# Fitting an antibody to a Knr4/Smi1-like protein

A loop aspartate, side by side with a second one, is touched by both antibody chains at this site. It belongs to the target, a Knr4/Smi1-like domain-containing protein from Eubacteriales, and the binder is an antibody Fv. All structures here, and all verdicts on stronger, weaker or unchanged binding, are computed rather than measured.

Target sequence: MKYAIEIALNRIIPKEIKSIIATQRILDILIDGVTENFVVIPMDEMLEVYKEQENLFDYDVIPFAILDDDYLCLYYQNNGISIIYWSSERALESKNMAIFQLYSSYEDFVKDCITTKPPHGQA

Starting design: VH: QVQLVQSGAEVKKPGSSVKVSCKASGYNFTFHAINWVRQAPGQGLEYLGIIDPKDDDTNYNEKFKGRVTITADKSTSTAYMELSSLRSEDTAVYYCARNPTLFSYVPGIGMVWGQGTMVTVSS VL: DVVMTQSPLSLPVTLGQPASISCRSSQSLLDSDGFTDLYWFQQRPGQSPRRLIYQLSLRSSGVPDRFSGSGSGTDFTLKISRVEAEDVGVYYCMQGIQFPYTFGQGTKLEIK

Predicted structure:
Amino acid sequence: MKYAIEIALNRIIPKEIKSIIATQRILDILIDGVTENFVVIPMDEMLEVYKEQENLFDYDVIPFAILDDDYLCLYYQNNGISIIYWSSERALESKNMAIFQLYSSYEDFVKDCITTKPPHGQA
Amino acid sequence: QVQLVQSGAEVKKPGSSVKVSCKASGYNFTFHAINWVRQAPGQGLEYLGIIDPKDDDTNYNEKFKGRVTITADKSTSTAYMELSSLRSEDTAVYYCARNPTLFSYVPGIGMVWGQGTMVTVSS
Amino acid sequence: DVVMTQSPLSLPVTLGQPASISCRSSQSLLDSDGFTDLYWFQQRPGQSPRRLIYQLSLRSSGVPDRFSGSGSGTDFTLKISRVEAEDVGVYYCMQGIQFPYTFGQGTKLEIK
């Protein structure tokens, strides 16, 4: 079954990423020595999130988790799919300045997510 | 550079009204609710009300219902809080504060705060 | 209204030592989405409040991980693993489950 975001952008989200989105509420990502808590975007809400940034996202970027005004995204390039930090503030300057690579491949991100438990006080 | 910039300090007489402005910049004004909170000198924080700028939907703390009016002007990206029938106990710093996105999966309050507006009510 | 009760109201701490602030609510803060609508704000002297923690344990962007929130039901804790000089200020818990949202009375953290 294709989701609205996949149809709208003509892109397929990898099944391993869909599995993470369906099973986890919070993703803990180490960025510059600090563990940041990203809230997962449900698959059926991703297109609305994409549209709310009023074309600041490029067609090769899909947001799947949120940290305040910033996003964890899939980044589609000719050599594969990477995982990036997307800065909304920097996107107002230029789309290229918004992109900070976190994982060179989504497979490495998936491996990291499988071995990591959330450290939060919630059930 | 998400910012909320509030109007300057005011000195008011009992029985008058005050209208505090909150100018938003660096984001899409209609996508985020604006809260109003006050802090009397040496006291804690007290919630006044909230507006959704998309449809002007408001909710007020019952304590202030009838005296407080919260509005938004989409064309200037500015929220307003007006407090009428002022009393000496209304002397406080008044803050506007922006929520994160309106999505139910990222509920929240007070992600970005204005600098505060001191309102002094004295006879 | 949901009543939020903080303790202690004054918290002198030695630099580099841990600090712990307690907050209790008059009713459960667990929402239908499974989040606990408990927030922690920091107000440095002369500044506006800033959000440190939302939804019980989620840090706002850029908040150091020496700050952590925990708890369950009606009983909540903010911990600072090693207090630094910039941590001086007043800390407020707040509930976001029932309008009007309500704050604790605040805990003033000072370096002794």

H: and L: mark the binder's heavy and light chains, and residues without a prefix are the target's. Numbering is sequential along each chain, following no antibody scheme. Each trial modifies the reference, the best design so far, and is compared with it.

## The strand surface and the aspartate pair

With L:Leu58Met, is binding to the target tightened or loosened? Loosened greatly, by the look of the prediction. In the reference, this CDR-L2 leucine rests against Ile26, Asn37 and His120. With methionine, the complex cannot be placed reliably, so its contacts are unknown. A compact, branched side chain may suit this surface better than a long, flexible one.

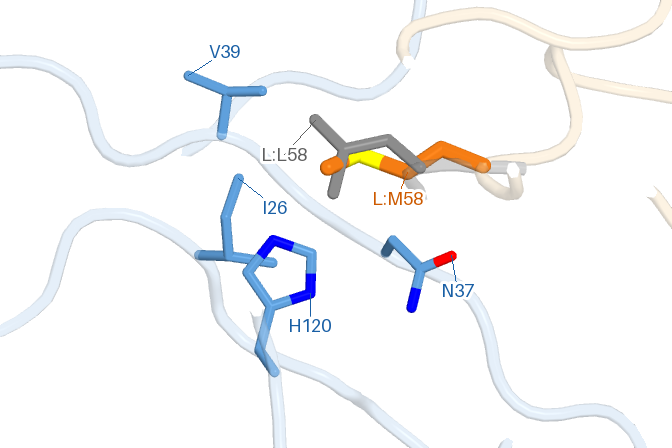
L:Leu58Met beside Ile26, Asn37, Val39 and His120, with the old side chain gray, the new one orange and target residues blue. Throughout, dashed lines are the polar contacts of just the one model drawn; a bond that most other predictions lack is treated as absent in the text.

Does H:Met111Lys do anything to binding at all? Yes, it weakens it in the model. The CDR-H3 methionine lies against Asp68 and Asp69, while lysine reaches only Asp68. Despite the opposite charges, no salt bridge appears, so lysine may be paying to shed water and getting little in return.

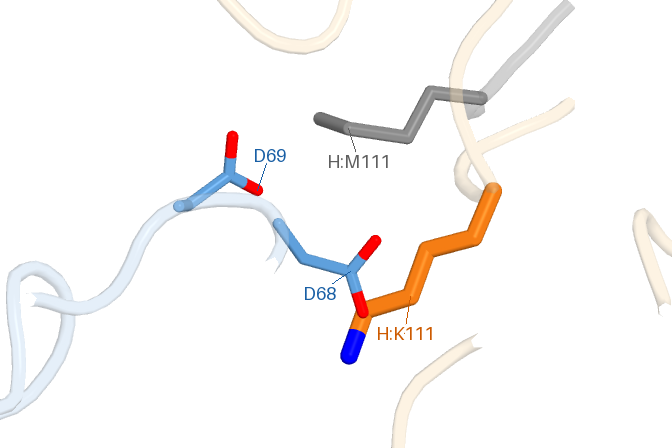
H:Met111Lys with target residues Asp68 and Asp69.

## CDR-H1 and CDR-L2

Does H:Phe31Asn leave the target bound more firmly than the reference does? Yes, more firmly, according to the prediction. The CDR-H1 phenylalanine leans on Glu52 in a target helix, whereas asparagine makes no lasting contact. The gain may come from taking a wholly nonpolar ring away from an acidic surface. H:Phe31Asn joins the reference.

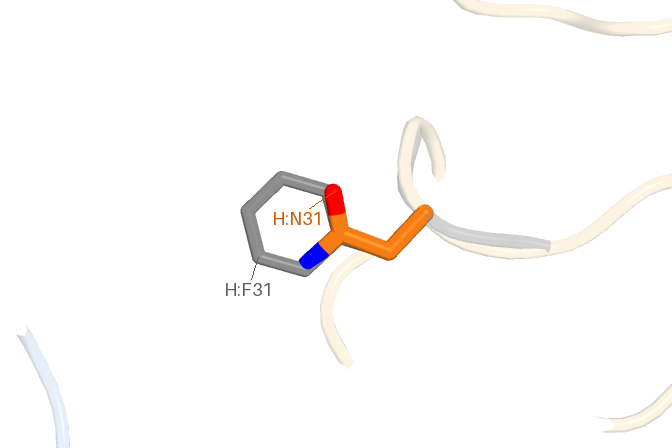
H:Phe31Asn, with the old binder laid onto the new pose and no target residue near enough to draw.

With L:Leu58Met made in this updated reference, is binding tightened or loosened? Much loosened, the model suggests. Here the leucine sits against Val39, on a target strand, and methionine again yields no trustworthy arrangement of the complex. The change in CDR-H1 has not made this substitution acceptable.

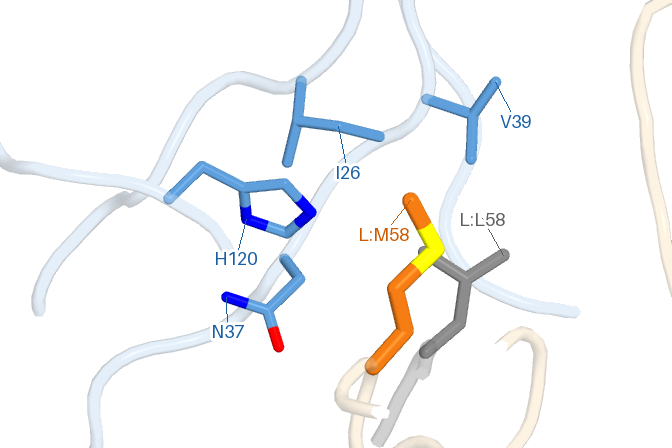
L:Leu58Met among target residues Ile26, Asn37, Val39 and His120.

Does H:His32Lys have any effect on binding? Yes, it is predicted to weaken it. This CDR-H1 histidine only grazes Asp69, and lysine merely brushes Glu52 and Asp69 without forming a salt bridge to either. Contacts this faint do not explain the loss.

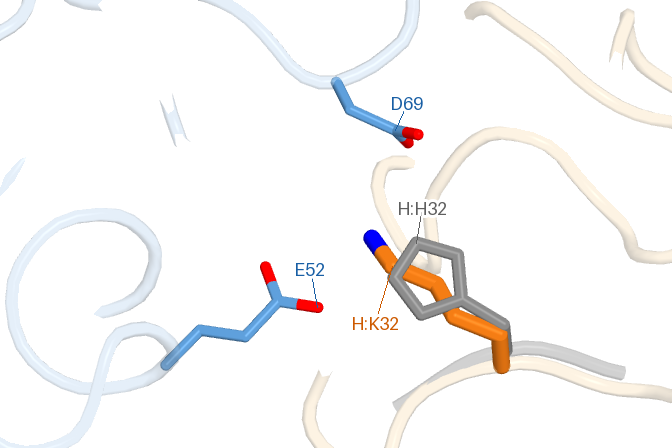
H:His32Lys near Glu52 and Asp69, with the old binder laid onto the new pose.

Is the target held more firmly with H:Gly26Lys than by the reference? Yes, more firmly, as computed. Glycine at this CDR-H1 position hardly reaches the helical residues Glu89 and Leu92, while lysine settles against Glu89. Added contact and a positive charge near the carboxylate probably both help. H:Gly26Lys is carried forward alongside H:Phe31Asn.

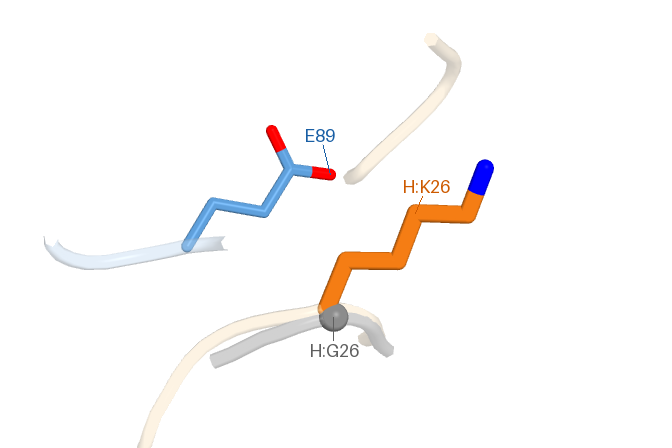
H:Gly26Lys beside target residue Glu89.

With H:Asn31Tyr, is binding tightened or loosened? Seemingly neither, in the model. Asparagine just skims Glu54, whereas tyrosine lies against it and forms a hydrogen bond, yet the extra contact brings no clear gain. Since asparagine improves on phenylalanine and tyrosine roughly matches asparagine, a polar group may matter more here than size. The reference keeps H:Asn31.

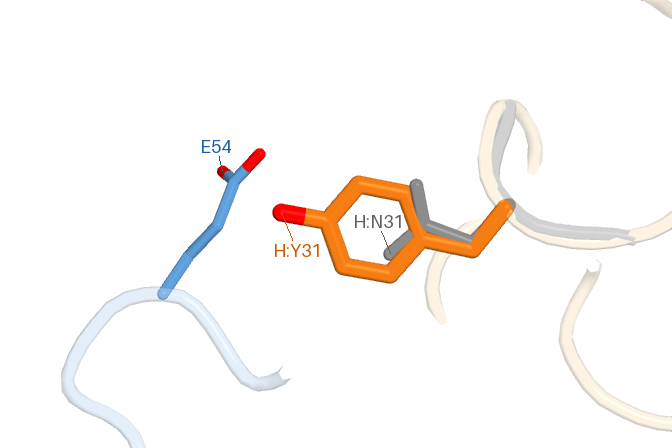
H:Asn31Tyr beside target residue Glu54.

## Where CDR-L2 and CDR-H3 meet the target

Do H:Met111Tyr and L:Leu58Tyr together do anything to binding? Yes, they sharply weaken predicted binding. H:Tyr111 keeps the contact with Asp68 but loses Asp69. L:Tyr58 stays on Ile26 and trades Val39 for Asn37 and His120. Elsewhere, L:Phe35 gains contact with Arg25, and the backbone hydrogen bond from H:Thr101 to Asp69 disappears. The rings may be too bulky, but the loss cannot be assigned to either change alone.

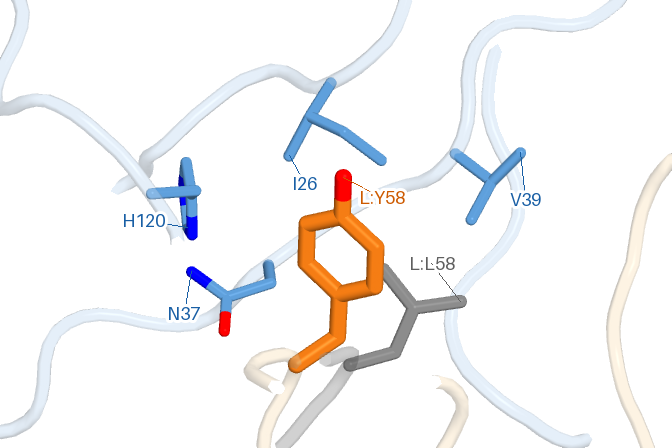
L:Leu58Tyr among target residues Ile26, Asn37, Val39 and His120.

Does pairing H:Met111Tyr with L:Arg59Glu leave the target bound more firmly than the reference does? No, far less firmly, by prediction. In the reference, H:Met111 touches both aspartates, while L:Arg59 in CDR-L2 hydrogen-bonds to the backbone of Thr35 and, through its own backbone, to Asn37. The variant has no dependable structure to compare. Glutamate could be repelled by this acidic site, though its effect cannot be separated from that of the tyrosine.

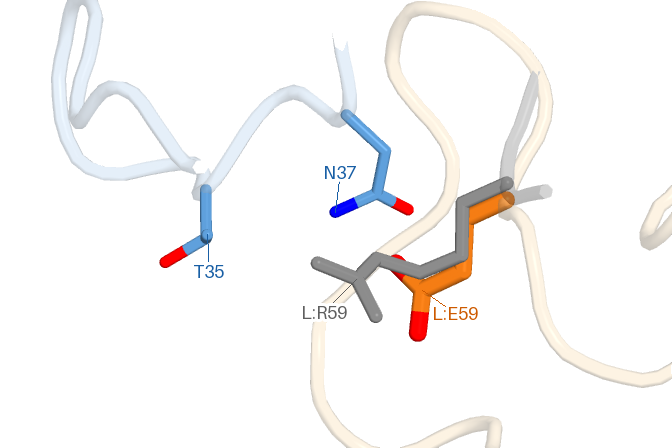
L:Arg59Glu with target residues Thr35 and Asn37.

With L:Ser61Leu, is the hold on the target tightened or loosened? Loosened considerably, to judge by the model. Like serine, leucine at this CDR-L2 position touches Leu67, and it adds a backbone hydrogen bond to Asp68. H:Asn31 and H:Lys54 also gain bonds to Glu52, and H:Phe103 meets Val49. However, H:Met111 leaves both aspartates and L:Leu58 leaves Val39. The larger side chain may pry apart contacts that matter more than those gained.

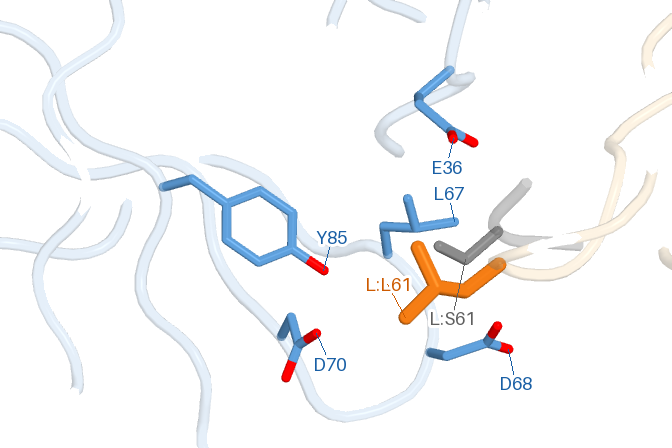
L:Ser61Leu with Glu36, Leu67, Asp68, Asp70 and Tyr85 of the target.

Does L:Arg59Leu alter binding at all? Yes, it is expected to weaken it greatly. The backbone hydrogen bond to Asn37 survives, since it needs no particular side chain, but the bond to the Thr35 backbone is lost. Leucine's side chain has neither a hydrogen-bond donor nor a positive charge, which likely explains the cost.

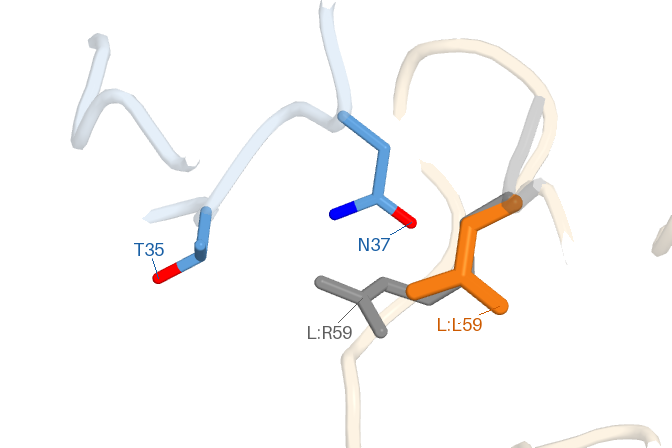
L:Arg59Leu with target residues Thr35 and Asn37.

With both CDR-H1 changes in place, does H:Met111Lys hold the target more firmly than the reference does? No, the predicted hold is far weaker. Lysine again keeps Asp68 and loses Asp69. L:Leu58 moves from Val39 to Asn37, while L:Asp33 and L:Phe35 pick up contacts with Arg25. Being near acidic residues is apparently not enough to make a position suit lysine.

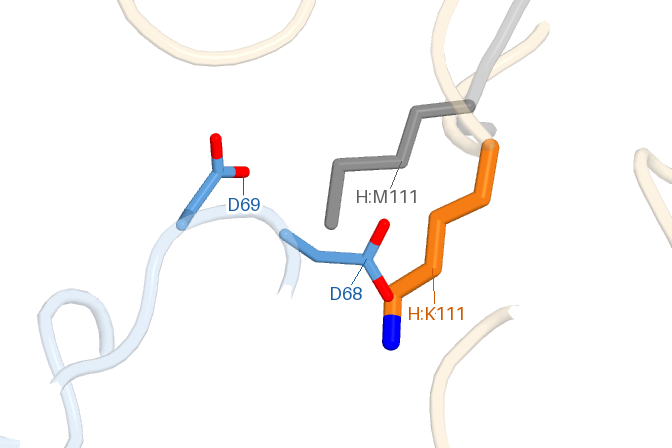
H:Met111Lys next to the target's Asp68 and Asp69.

With L:Leu58Met in that same reference, is binding tightened or loosened? Loosened by a wide margin, as modelled. Methionine keeps Ile26 but exchanges Val39 for Asn37. H:Thr101 loses its backbone bond to Asp69, although H:Lys54 gains a salt bridge with Glu52 and H:Tyr105 reaches Ile41. Tyrosine also gives up Val39 here, suggesting that leucine's shape fits this hydrophobic patch particularly well.

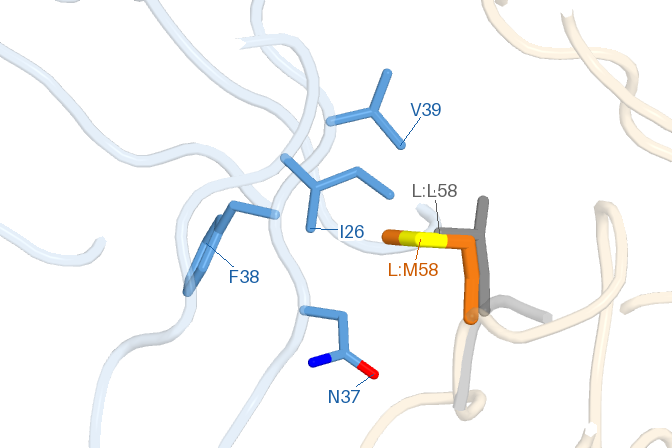
L:Leu58Met among target residues Ile26, Asn37, Phe38 and Val39.

## CDR-H3 and CDR-L1

Does H:Tyr105Gln do anything to binding? Yes, it weakens computed binding. The CDR-H3 tyrosine lies against Pro42 and Glu45, while glutamine finds no stable partner and the binder shifts. H:Thr101, H:Phe103 and H:Val106 lose Asp69, Glu52 and Val39, respectively. New contacts from H:Asn31 to Glu52, and from L:Asp33 and L:Phe35 to Arg25, do not compensate. Aromatic rings pack well against proline, so this one may steady the whole loop.

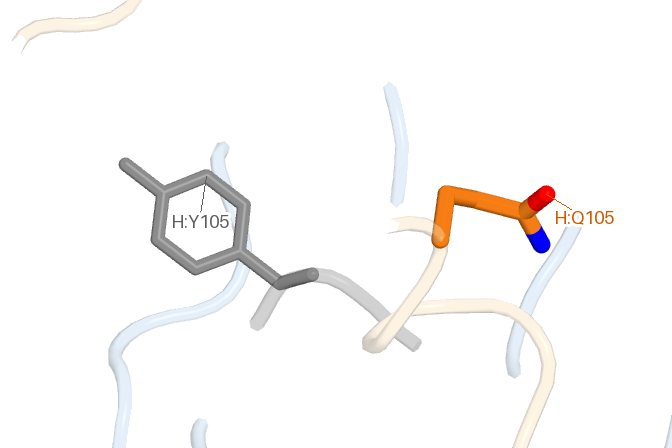
H:Tyr105Gln, with the old binder laid onto the new pose and no target residue within drawing range.

Do H:Met111Leu and L:Phe35Trp together leave the target bound more firmly than the reference does? Yes, more firmly, in the prediction. H:Leu111 touches Asp68 and gives up Asp69, as lysine does, so losing that contact cannot by itself explain lysine's results. In CDR-L1, phenylalanine has no consistent contact, and tryptophan lightly brushes Arg25 and Val39. A compact, uncharged leucine or the broader ring could be responsible, but neither is tested alone. Both changes are kept.

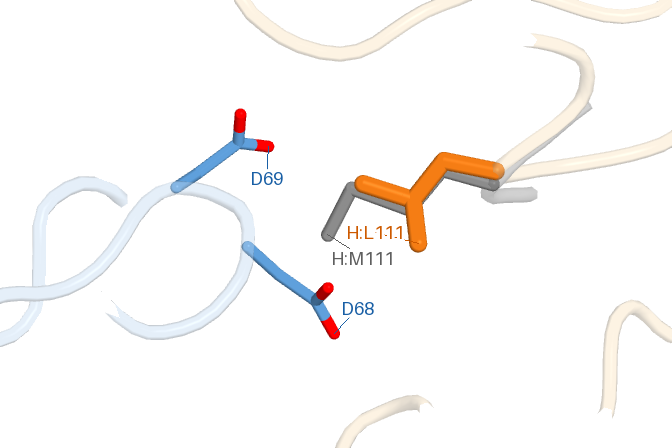
H:Met111Leu with target residues Asp68 and Asp69.

## The whole interface

The best design carries H:Gly26Lys, H:Phe31Asn, H:Met111Leu and L:Phe35Trp. It is predicted to bind far better than the starting design, and its interface is modelled with confidence.

Final design: VH: QVQLVQSGAEVKKPGSSVKVSCKASKYNFTNHAINWVRQAPGQGLEYLGIIDPKDDDTNYNEKFKGRVTITADKSTSTAYMELSSLRSEDTAVYYCARNPTLFSYVPGIGLVWGQGTMVTVSS VL: DVVMTQSPLSLPVTLGQPASISCRSSQSLLDSDGWTDLYWFQQRPGQSPRRLIYQLSLRSSGVPDRFSGSGSGTDFTLKISRVEAEDVGVYYCMQGIQFPYTFGQGTKLEIK

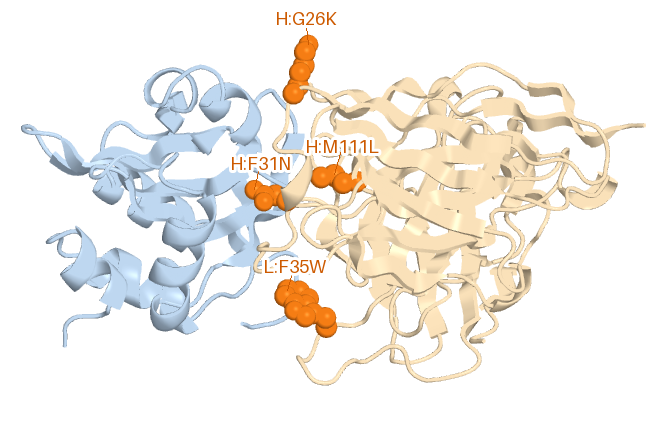
The final complex, with the target pale blue, the binder pale orange and side chains that differ from the start as orange spheres.

Along the target's strands, the predictions favor leaving CDR-L2 as it starts: branched, hydrophobic L:Leu58 on Ile26 and Val39, L:Arg59 bonding to Thr35 and Asn37, and small L:Ser61 beside Leu67. Methionine at L:58 and leucine at L:59 or L:61 each carry a large predicted cost.

At the aspartate pair, the modelled salt bridges run from L:Arg51 to Asp68 and from H:Arg98 to Asp69, though no trial varies either arginine. Beside them, the predictions favor an uncharged, nonaromatic residue at H:111, either methionine or leucine, the latter tested only with L:Trp35. They also favor the ring of H:Tyr105 against Pro42 and Glu45.

In CDR-H1, they favor lysine at H:26, where it reaches Glu89, and a side chain with a polar group at H:31. They argue against adding lysine simply because an acid is nearby, as at H:32 and H:111, and against accepting new contacts elsewhere at the expense of the fit around Val39 and the aspartate pair.